# Exploring a minibinder interface on a carboxymuconolactone decarboxylase family protein

The target is a carboxymuconolactone decarboxylase family protein from Chengkuizengella sp. 2205SS18-9.

Target sequence: MLDLSTELSGVFNQFYEKTIEGESLSEKEKVVAILTAATILGDKDTLKNIVISAKQLGFTNEQLGQINGITIAIRGQHLKNQFHVKVENKQANSCCQ

Starting binder: DEEEDIPILNIFDYIFDLLAKNILDLEKTAEIIRFAKRIVREVAKKSPKASHYIKSERAVMLSVLDSAEELLRFISN

Every structure and every effect on binding described here is a computed prediction, and none has been measured.

## Helix 3 and the target's Arg75

Round 1. What happens to binding if Glu57→Lys is introduced in the binder's helix 3?

Prediction: Binding decreases relative to the starting design. Glu57 forms a salt bridge and a backbone hydrogen bond with the target's Arg75 and rests against its Leu79. With lysine, the model finds no reliable pose, so no new contacts can be described. Placing a positive charge beside arginine is the likely problem. The starting design remains the incumbent, the best design so far.

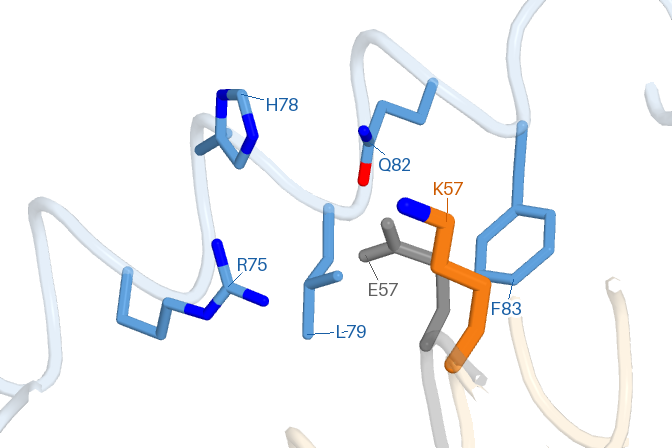
Glu57→Lys near the target's Arg75, His78 and Leu79, with the old side chain gray, the new one orange and target residues blue. In every panel, a dashed line is a polar contact in that particular model; the discussion ignores those that don't recur across predictions.

Round 2. What is the verdict on Val60→Glu, one turn further along helix 3?

Prediction: Favorable, with improved binding. Val60 packs against the target's Arg75, whereas glutamate only grazes it, and the binder's Glu57 loses its backbone hydrogen bond to that arginine. The contacts therefore do not explain the gain, though a polar side chain may suit this charged neighborhood better than valine. Glu60 joins the incumbent.

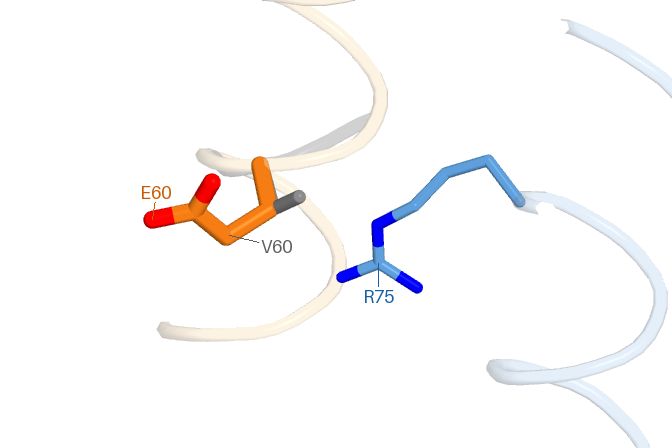
Val60→Glu beside the target's Arg75.

## Helix 1 and the C-terminal region

Round 3. Does Leu9→Trp, in the binder's helix 1, improve, impair or maintain binding?

Prediction: It likely impairs binding. In the incumbent, Leu9 sits against the target's Phe83. Tryptophan reaches Leu79 and Lys80 as well, but the binder's Tyr53 loses its own packing on Phe83. The large ring may be crowding a shared surface, a reminder that touching more residues need not mean fitting better. Leu9 stays.

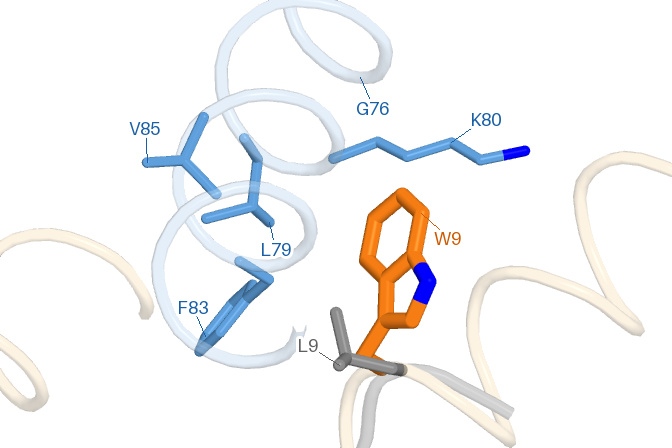
Leu9→Trp with the target's Leu79, Lys80 and Phe83.

Round 4. How does Asn77→Tyr, at the binder's C-terminus, compare with the incumbent in affinity?

Prediction: It falls short. Asn77 just brushes the target's Lys55, and tyrosine makes no lasting contact with the target. So small a change in contacts says little about the cause, but the aromatic ring evidently finds no partner in the model. Asn77 is retained.

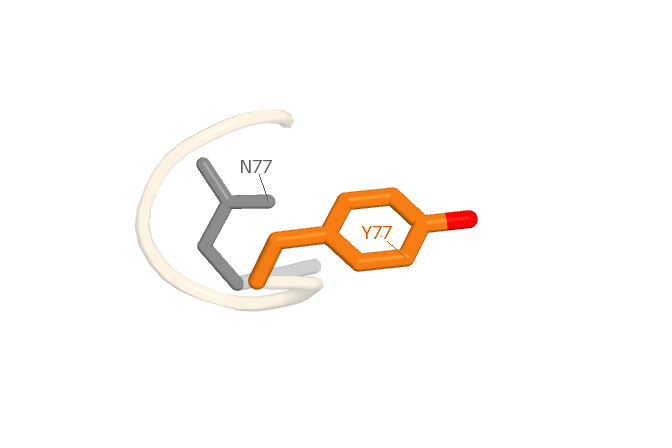
Asn77→Tyr, with no target residue close enough to be drawn.

## The later turns of helix 3

Round 5. Would Ser63→Asp together with Ser67→Ala be a step backward for this binder?

Prediction: No, more like standing still. Ser63 lightly touches the target's Gly42, while aspartate has no stable contact. Ala67 keeps serine's packing on the target's Thr39 and adds Gly42, and the binder's Glu60 gains a salt bridge to Arg75. The two substitutions could each be neutral or could cancel out. Neither is carried forward.

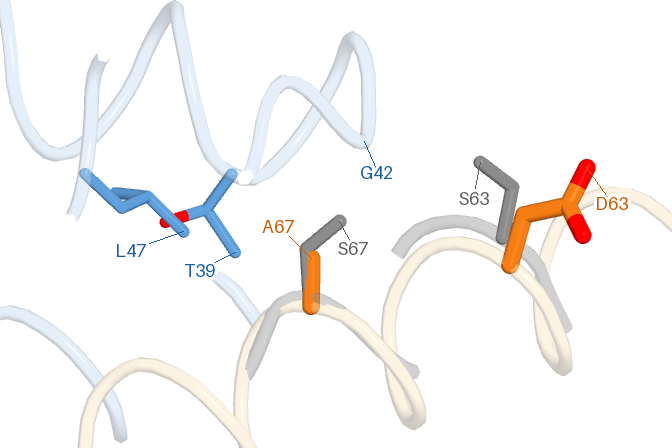
Ser63→Asp and Ser67→Ala near the target's Thr39, Gly42 and Leu47.

Round 6. What happens to binding with Ile75→Trp at the end of helix 3?

Prediction: Binding increases greatly. Ile75 packs on the target's Asn61 and Leu64 and makes a backbone hydrogen bond to Lys55. Tryptophan keeps that bond, lies against Ala54, Lys55, Phe59 and Leu64, and adds a hydrogen bond to Asn61. The binder's Leu71 also gains contact with the target's Leu47 and Leu64, and Glu60 settles against Arg75.

Tryptophan offers a broad nonpolar face and a ring NH that can donate a hydrogen bond. That combination seems well matched to a largely hydrophobic site with a polar edge. Trp75 enters the incumbent.

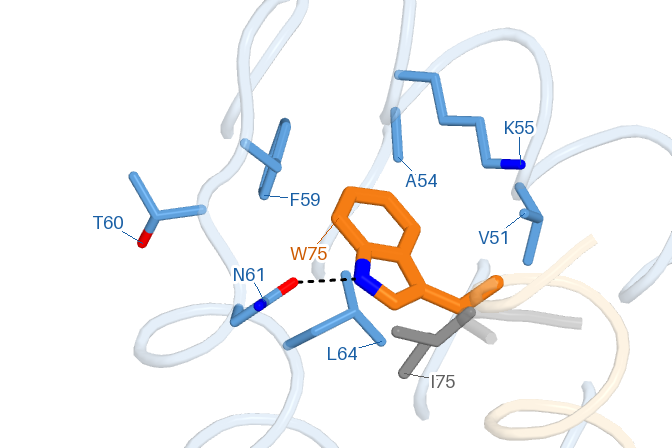
Ile75→Trp among the target's Ala54, Lys55, Phe59, Asn61 and Leu64.

Round 7. What is the verdict on Val64→Leu combined with Glu70→Tyr, both in helix 3?

Prediction: Unfavorable, with much weaker binding. Leucine keeps valine's contacts with the target's Ile40 and Arg75 and adds Ile72. Tyrosine keeps glutamate's contact with Lys44 and adds Leu47. Meanwhile the binder's Glu60, Leu65 and Phe74 lose their packing on Arg75, Ile72 and Leu47, respectively.

The larger side chains may be displacing their neighbors, and tyrosine also removes a negative charge beside a lysine. Their effects cannot be separated, and both are dropped.

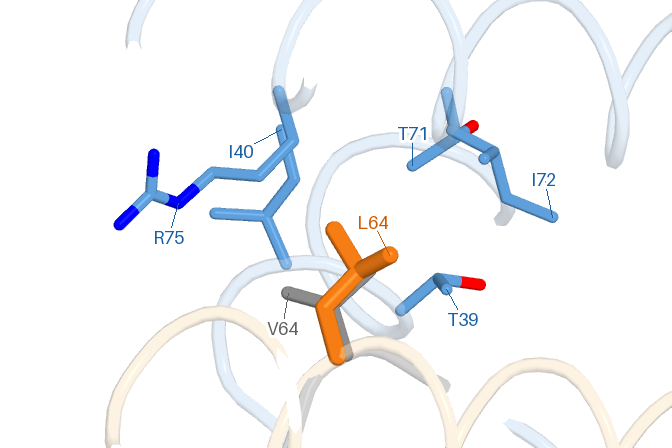
Val64→Leu with the target's Ile40, Ile72 and Arg75.

Round 8. Does pairing Ser67→Asp with Trp75→Ile improve, impair or maintain binding?

Prediction: It likely impairs binding severely. Asp67 still packs on the target's Thr39 and gains a salt bridge to Arg75. Isoleucine, however, retains only the Lys55 backbone bond and the Leu64 contact, giving up the rest of tryptophan's site. Far away, the binder's Glu2 loses salt bridges to Lys86 and Lys90.

Undoing round 6 could account for the decline by itself, so the effect of Asp67 remains unclear. The incumbent stands.

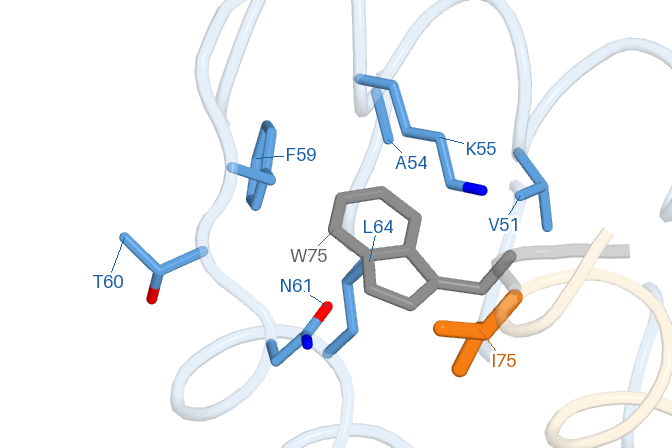
Trp75→Ile near the target's Ala54, Lys55, Phe59, Asn61 and Leu64.

Round 9. How does a variant carrying Ser67→Asn and Phe74→Val compare with the incumbent in affinity?

Prediction: It outperforms the incumbent. Where serine only packs on the target's Thr39, asparagine also hydrogen-bonds to that residue's backbone and touches Gly42. Val74 keeps phenylalanine's contacts with Lys48 and Val51 but lets go of Leu47. Elsewhere, the binder's Leu9, Leu24 and Met61 gain packing on Leu79, Gln66 and Ile72, respectively, while Asp66 loses its salt bridge to Lys44.

An amide is a good partner for exposed backbone, and a smaller residue at 74 may let the helix sit more comfortably. Neither substitution can be credited alone, and both are carried forward.

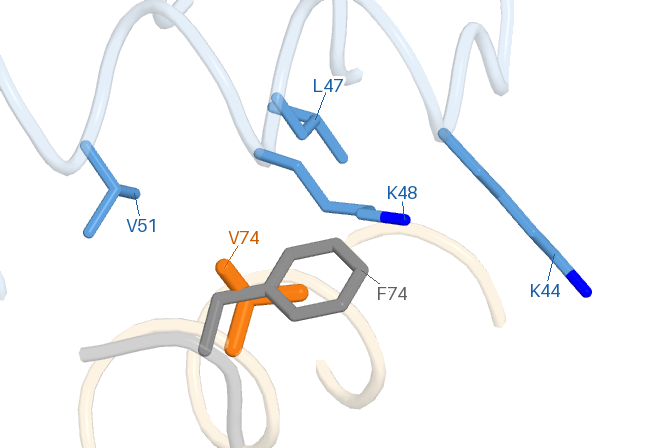
Phe74→Val beside the target's Leu47, Lys48 and Val51.

## Along the length of helix 3

Round 10. Would Met61→Phe together with Trp75→Ile be a step backward?

Prediction: Yes, binding worsens sharply. Met61 spans the target's Ile72, Arg75, Gly76 and Leu79, and phenylalanine loses Ile72 from that set. Ile75 keeps the Lys55 backbone bond and packs on the target's Asn61 and Leu64, but forfeits Val51, Ala54, Phe59 and the hydrogen bond to Asn61. Removing tryptophan probably contributes, although this pair cannot apportion the loss. Both substitutions are discarded.

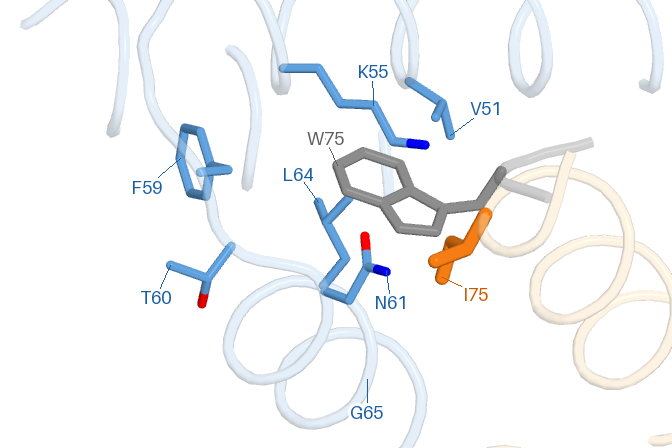
Trp75→Ile with the target's Val51, Lys55, Phe59, Asn61 and Leu64.

Round 11. What happens to binding if Glu60→Gln is introduced?

Prediction: Binding stays about the same. Glutamine packs on the target's Arg75 as glutamate does and adds a hydrogen bond to it, while the binder's Ile6 loses contact with Phe83. Read alongside round 2, this suggests that position 60 benefits from a long polar side chain without requiring a negative charge. The incumbent keeps Glu60.

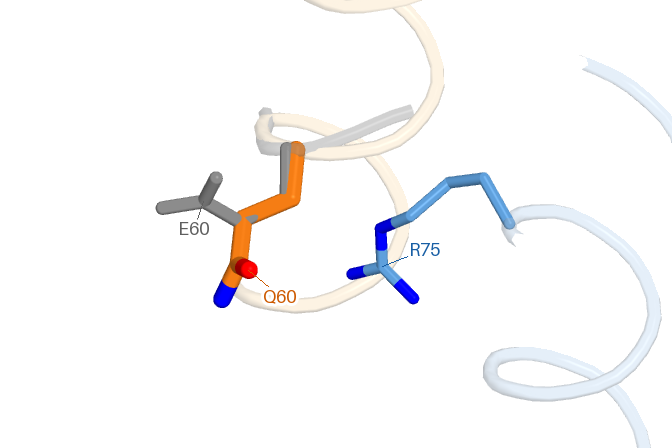
Glu60→Gln beside the target's Arg75.

## The loops and helices around helix 3

Round 12. What is the verdict on Ser51→Gln, in the loop leading into helix 3?

Prediction: Unfavorable, with far weaker binding. Ser51 makes only glancing contact with the target's Lys86, and glutamine holds no steady contact at all. The binder's Glu57 trades packing on Leu79 for Gln82, Met61 loses Ile72, and Leu24 loses Gln66.

The local change hardly explains so large an effect. Serine often caps the start of a helix, so replacing it may disturb how helix 3 is positioned. Ser51 stays.

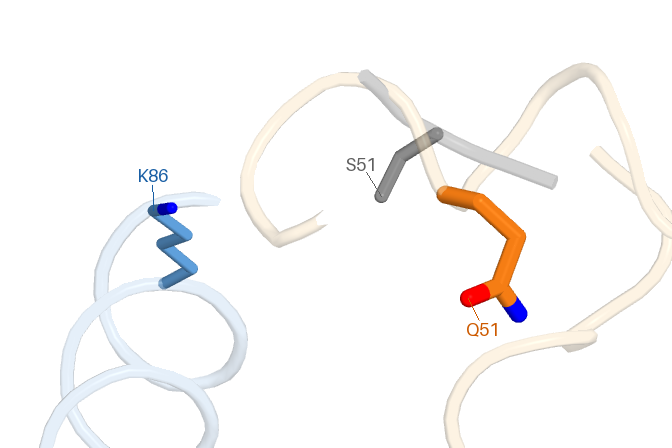
Ser51→Gln near the target's Lys86.

Round 13. Does Ile33→Val, in the binder's helix 2, improve, impair or maintain binding?

Prediction: It likely impairs binding. Ile33 touches the target's Ile72 in the starting design but has no persistent target contact in the incumbent, and valine has none either. Even so, the binder's Ile6, Leu9 and Met61 lose packing on Phe83, Leu79 and Ile72, respectively. The effect is presumably indirect, perhaps through looser packing within the binder. Ile33 is kept.

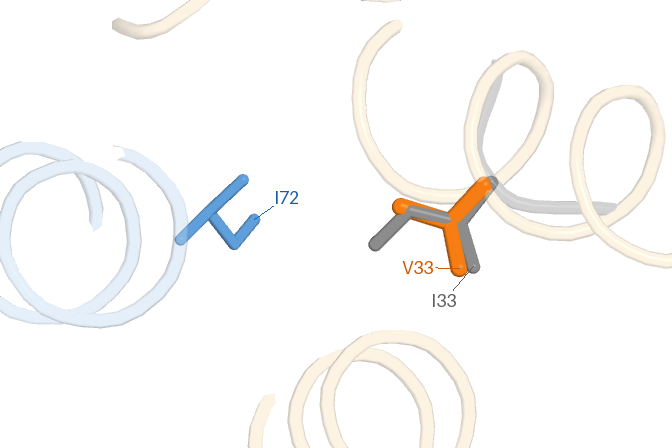
Ile33→Val near the target's Ile72.

Round 14. How does Leu9→Val compare with the incumbent in affinity?

Prediction: It matches the incumbent closely. Leucine now touches the target's Leu79 and Phe83, whereas valine reaches only Phe83. The binder's Asp13 gains packing on Lys80, and Ile6 loses Phe83. Taken with round 3, position 9 appears to tolerate a smaller aliphatic residue more readily than a bulky tryptophan. Leu9 remains.

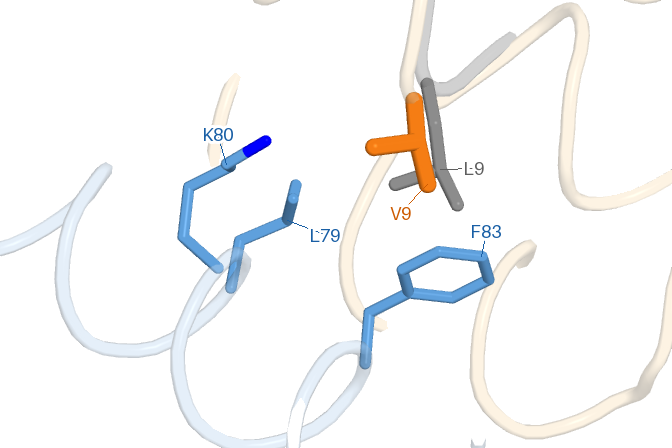
Leu9→Val with the target's Leu79, Lys80 and Phe83.

## Contacts with the target helix from Glu62 to Leu79

Round 15. Would Met61→Phe on its own be a step backward?

Prediction: Yes, binding worsens greatly. Phenylalanine keeps methionine's contacts with the target's Ile72, Arg75 and Gly76 but misses Leu79. The binder's Ile33 gains Ile72, while Ile6, Leu9 and Leu24 each lose a contact.

Methionine's flexible chain can probably follow this surface in a way that a rigid ring cannot. This substitution alone is enough for a large loss, so the decline in round 10 need not come solely from removing tryptophan. Met61 stays.

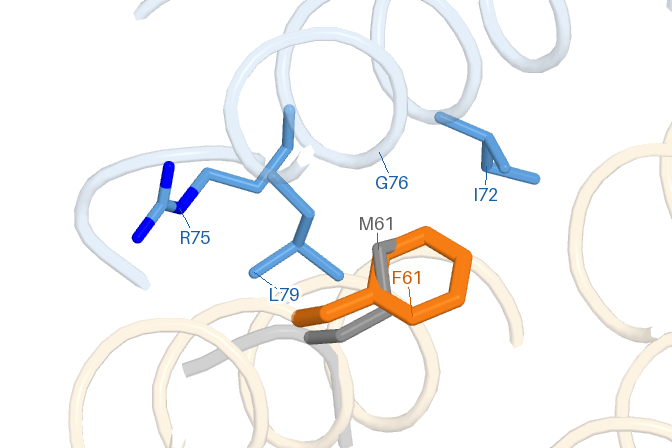
Met61→Phe against the target's Ile72, Arg75, Gly76 and Leu79.

Round 16. What happens to binding with Leu24→Ser, in the loop between the binder's helices 1 and 2?

Prediction: Binding decreases steeply. Leu24 lies against the target's Glu62 and Gln66, and serine reaches only Glu62. The neighboring binder residue Ile23 shifts from Gly69 to Gly65 and Gln66, and helix 1 loses some packing on Leu79 and Phe83. Polar side chains have nonpolar stems, and leucine probably covers these while holding the loop in place. Leu24 is retained.

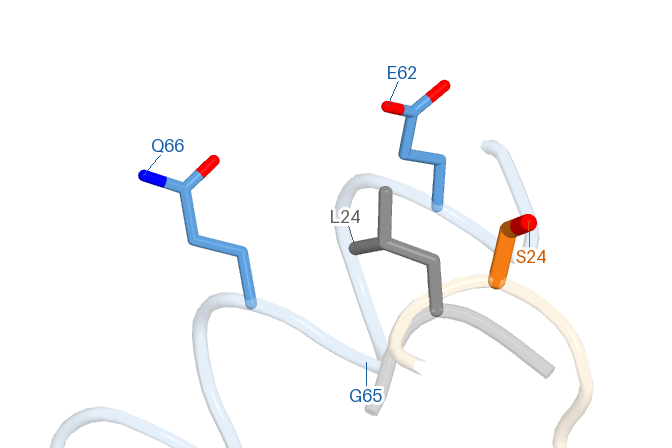
Leu24→Ser near the target's Glu62, Gly65 and Gln66.

Round 17. What is the verdict on Ile33→Met in helix 2 together with Glu57→Asp in helix 3?

Prediction: Unfavorable, with much weaker binding. Met33 skims the target's Asn68 and Ile72, where isoleucine has no steady contact. Asp57 preserves glutamate's salt bridge to Arg75, hydrogen bond to His78 and packing on Leu79, and adds a backbone hydrogen bond to Arg75. The binder's Glu60 gains a salt bridge to Arg75, but Leu24, Val64 and Leu71 lose contact with Gln66, Ile40 and Asn68, respectively.

The contacts at the substituted positions do not explain the decline. A shorter acid or altered packing inside the binder could shift the pose, and the pair leaves the cause open. Neither substitution is adopted.

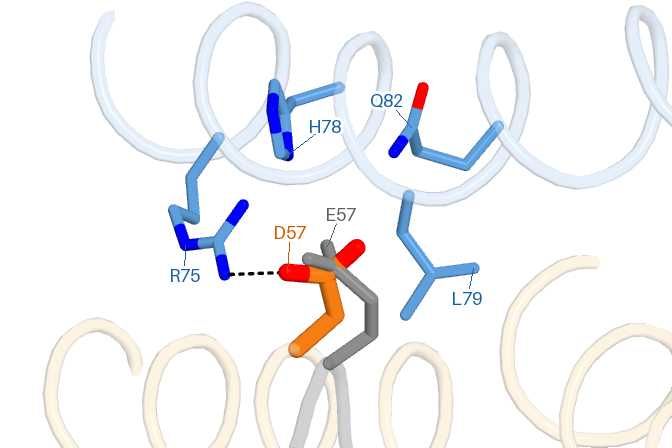
Glu57→Asp with the target's Arg75, His78 and Leu79.

## What the target wants from a binder

The best design overall comes from round 9 and carries Val60→Glu, Ser67→Asn, Phe74→Val and Ile75→Trp. It is predicted to bind far better than the starting design, and its interface is modelled with confidence.

Final binder: DEEEDIPILNIFDYIFDLLAKNILDLEKTAEIIRFAKRIVREVAKKSPKASHYIKSERAEMLSVLDNAEELLRVWSN

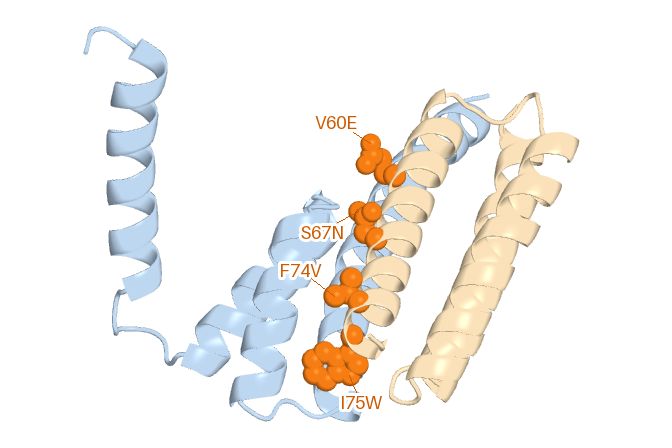
The final complex, with the target pale blue, the binder pale orange and side chains that differ from the start shown as orange spheres.

The predictions favor an interface carried mainly by helix 3. The clearest gain comes from tryptophan at binder position 75, lying against the target's Val51, Ala54, Lys55, Phe59 and Leu64 and hydrogen-bonding to Asn61. Around the target's Arg75, they favor glutamate at binder position 57, a long polar residue at 60 and flexible methionine at 61. Asn67 and Val74 are favored as a pair, with the binder's Val64 and Leu71 supplying further hydrophobic packing.

Beyond helix 3, the predictions favor a modest aliphatic residue at binder position 9 and leucine at 24. They also favor keeping the binder's Ile33 and Ser51, although these make little direct contact.

The predictions argue against lysine at binder position 57, tryptophan at 9, phenylalanine at 61, tyrosine at 77, and the combination of Leu64 with Tyr70. Added bulk pays off at position 75, where the target appears to have room for it. Elsewhere, a new contact should be weighed against those that neighboring residues lose.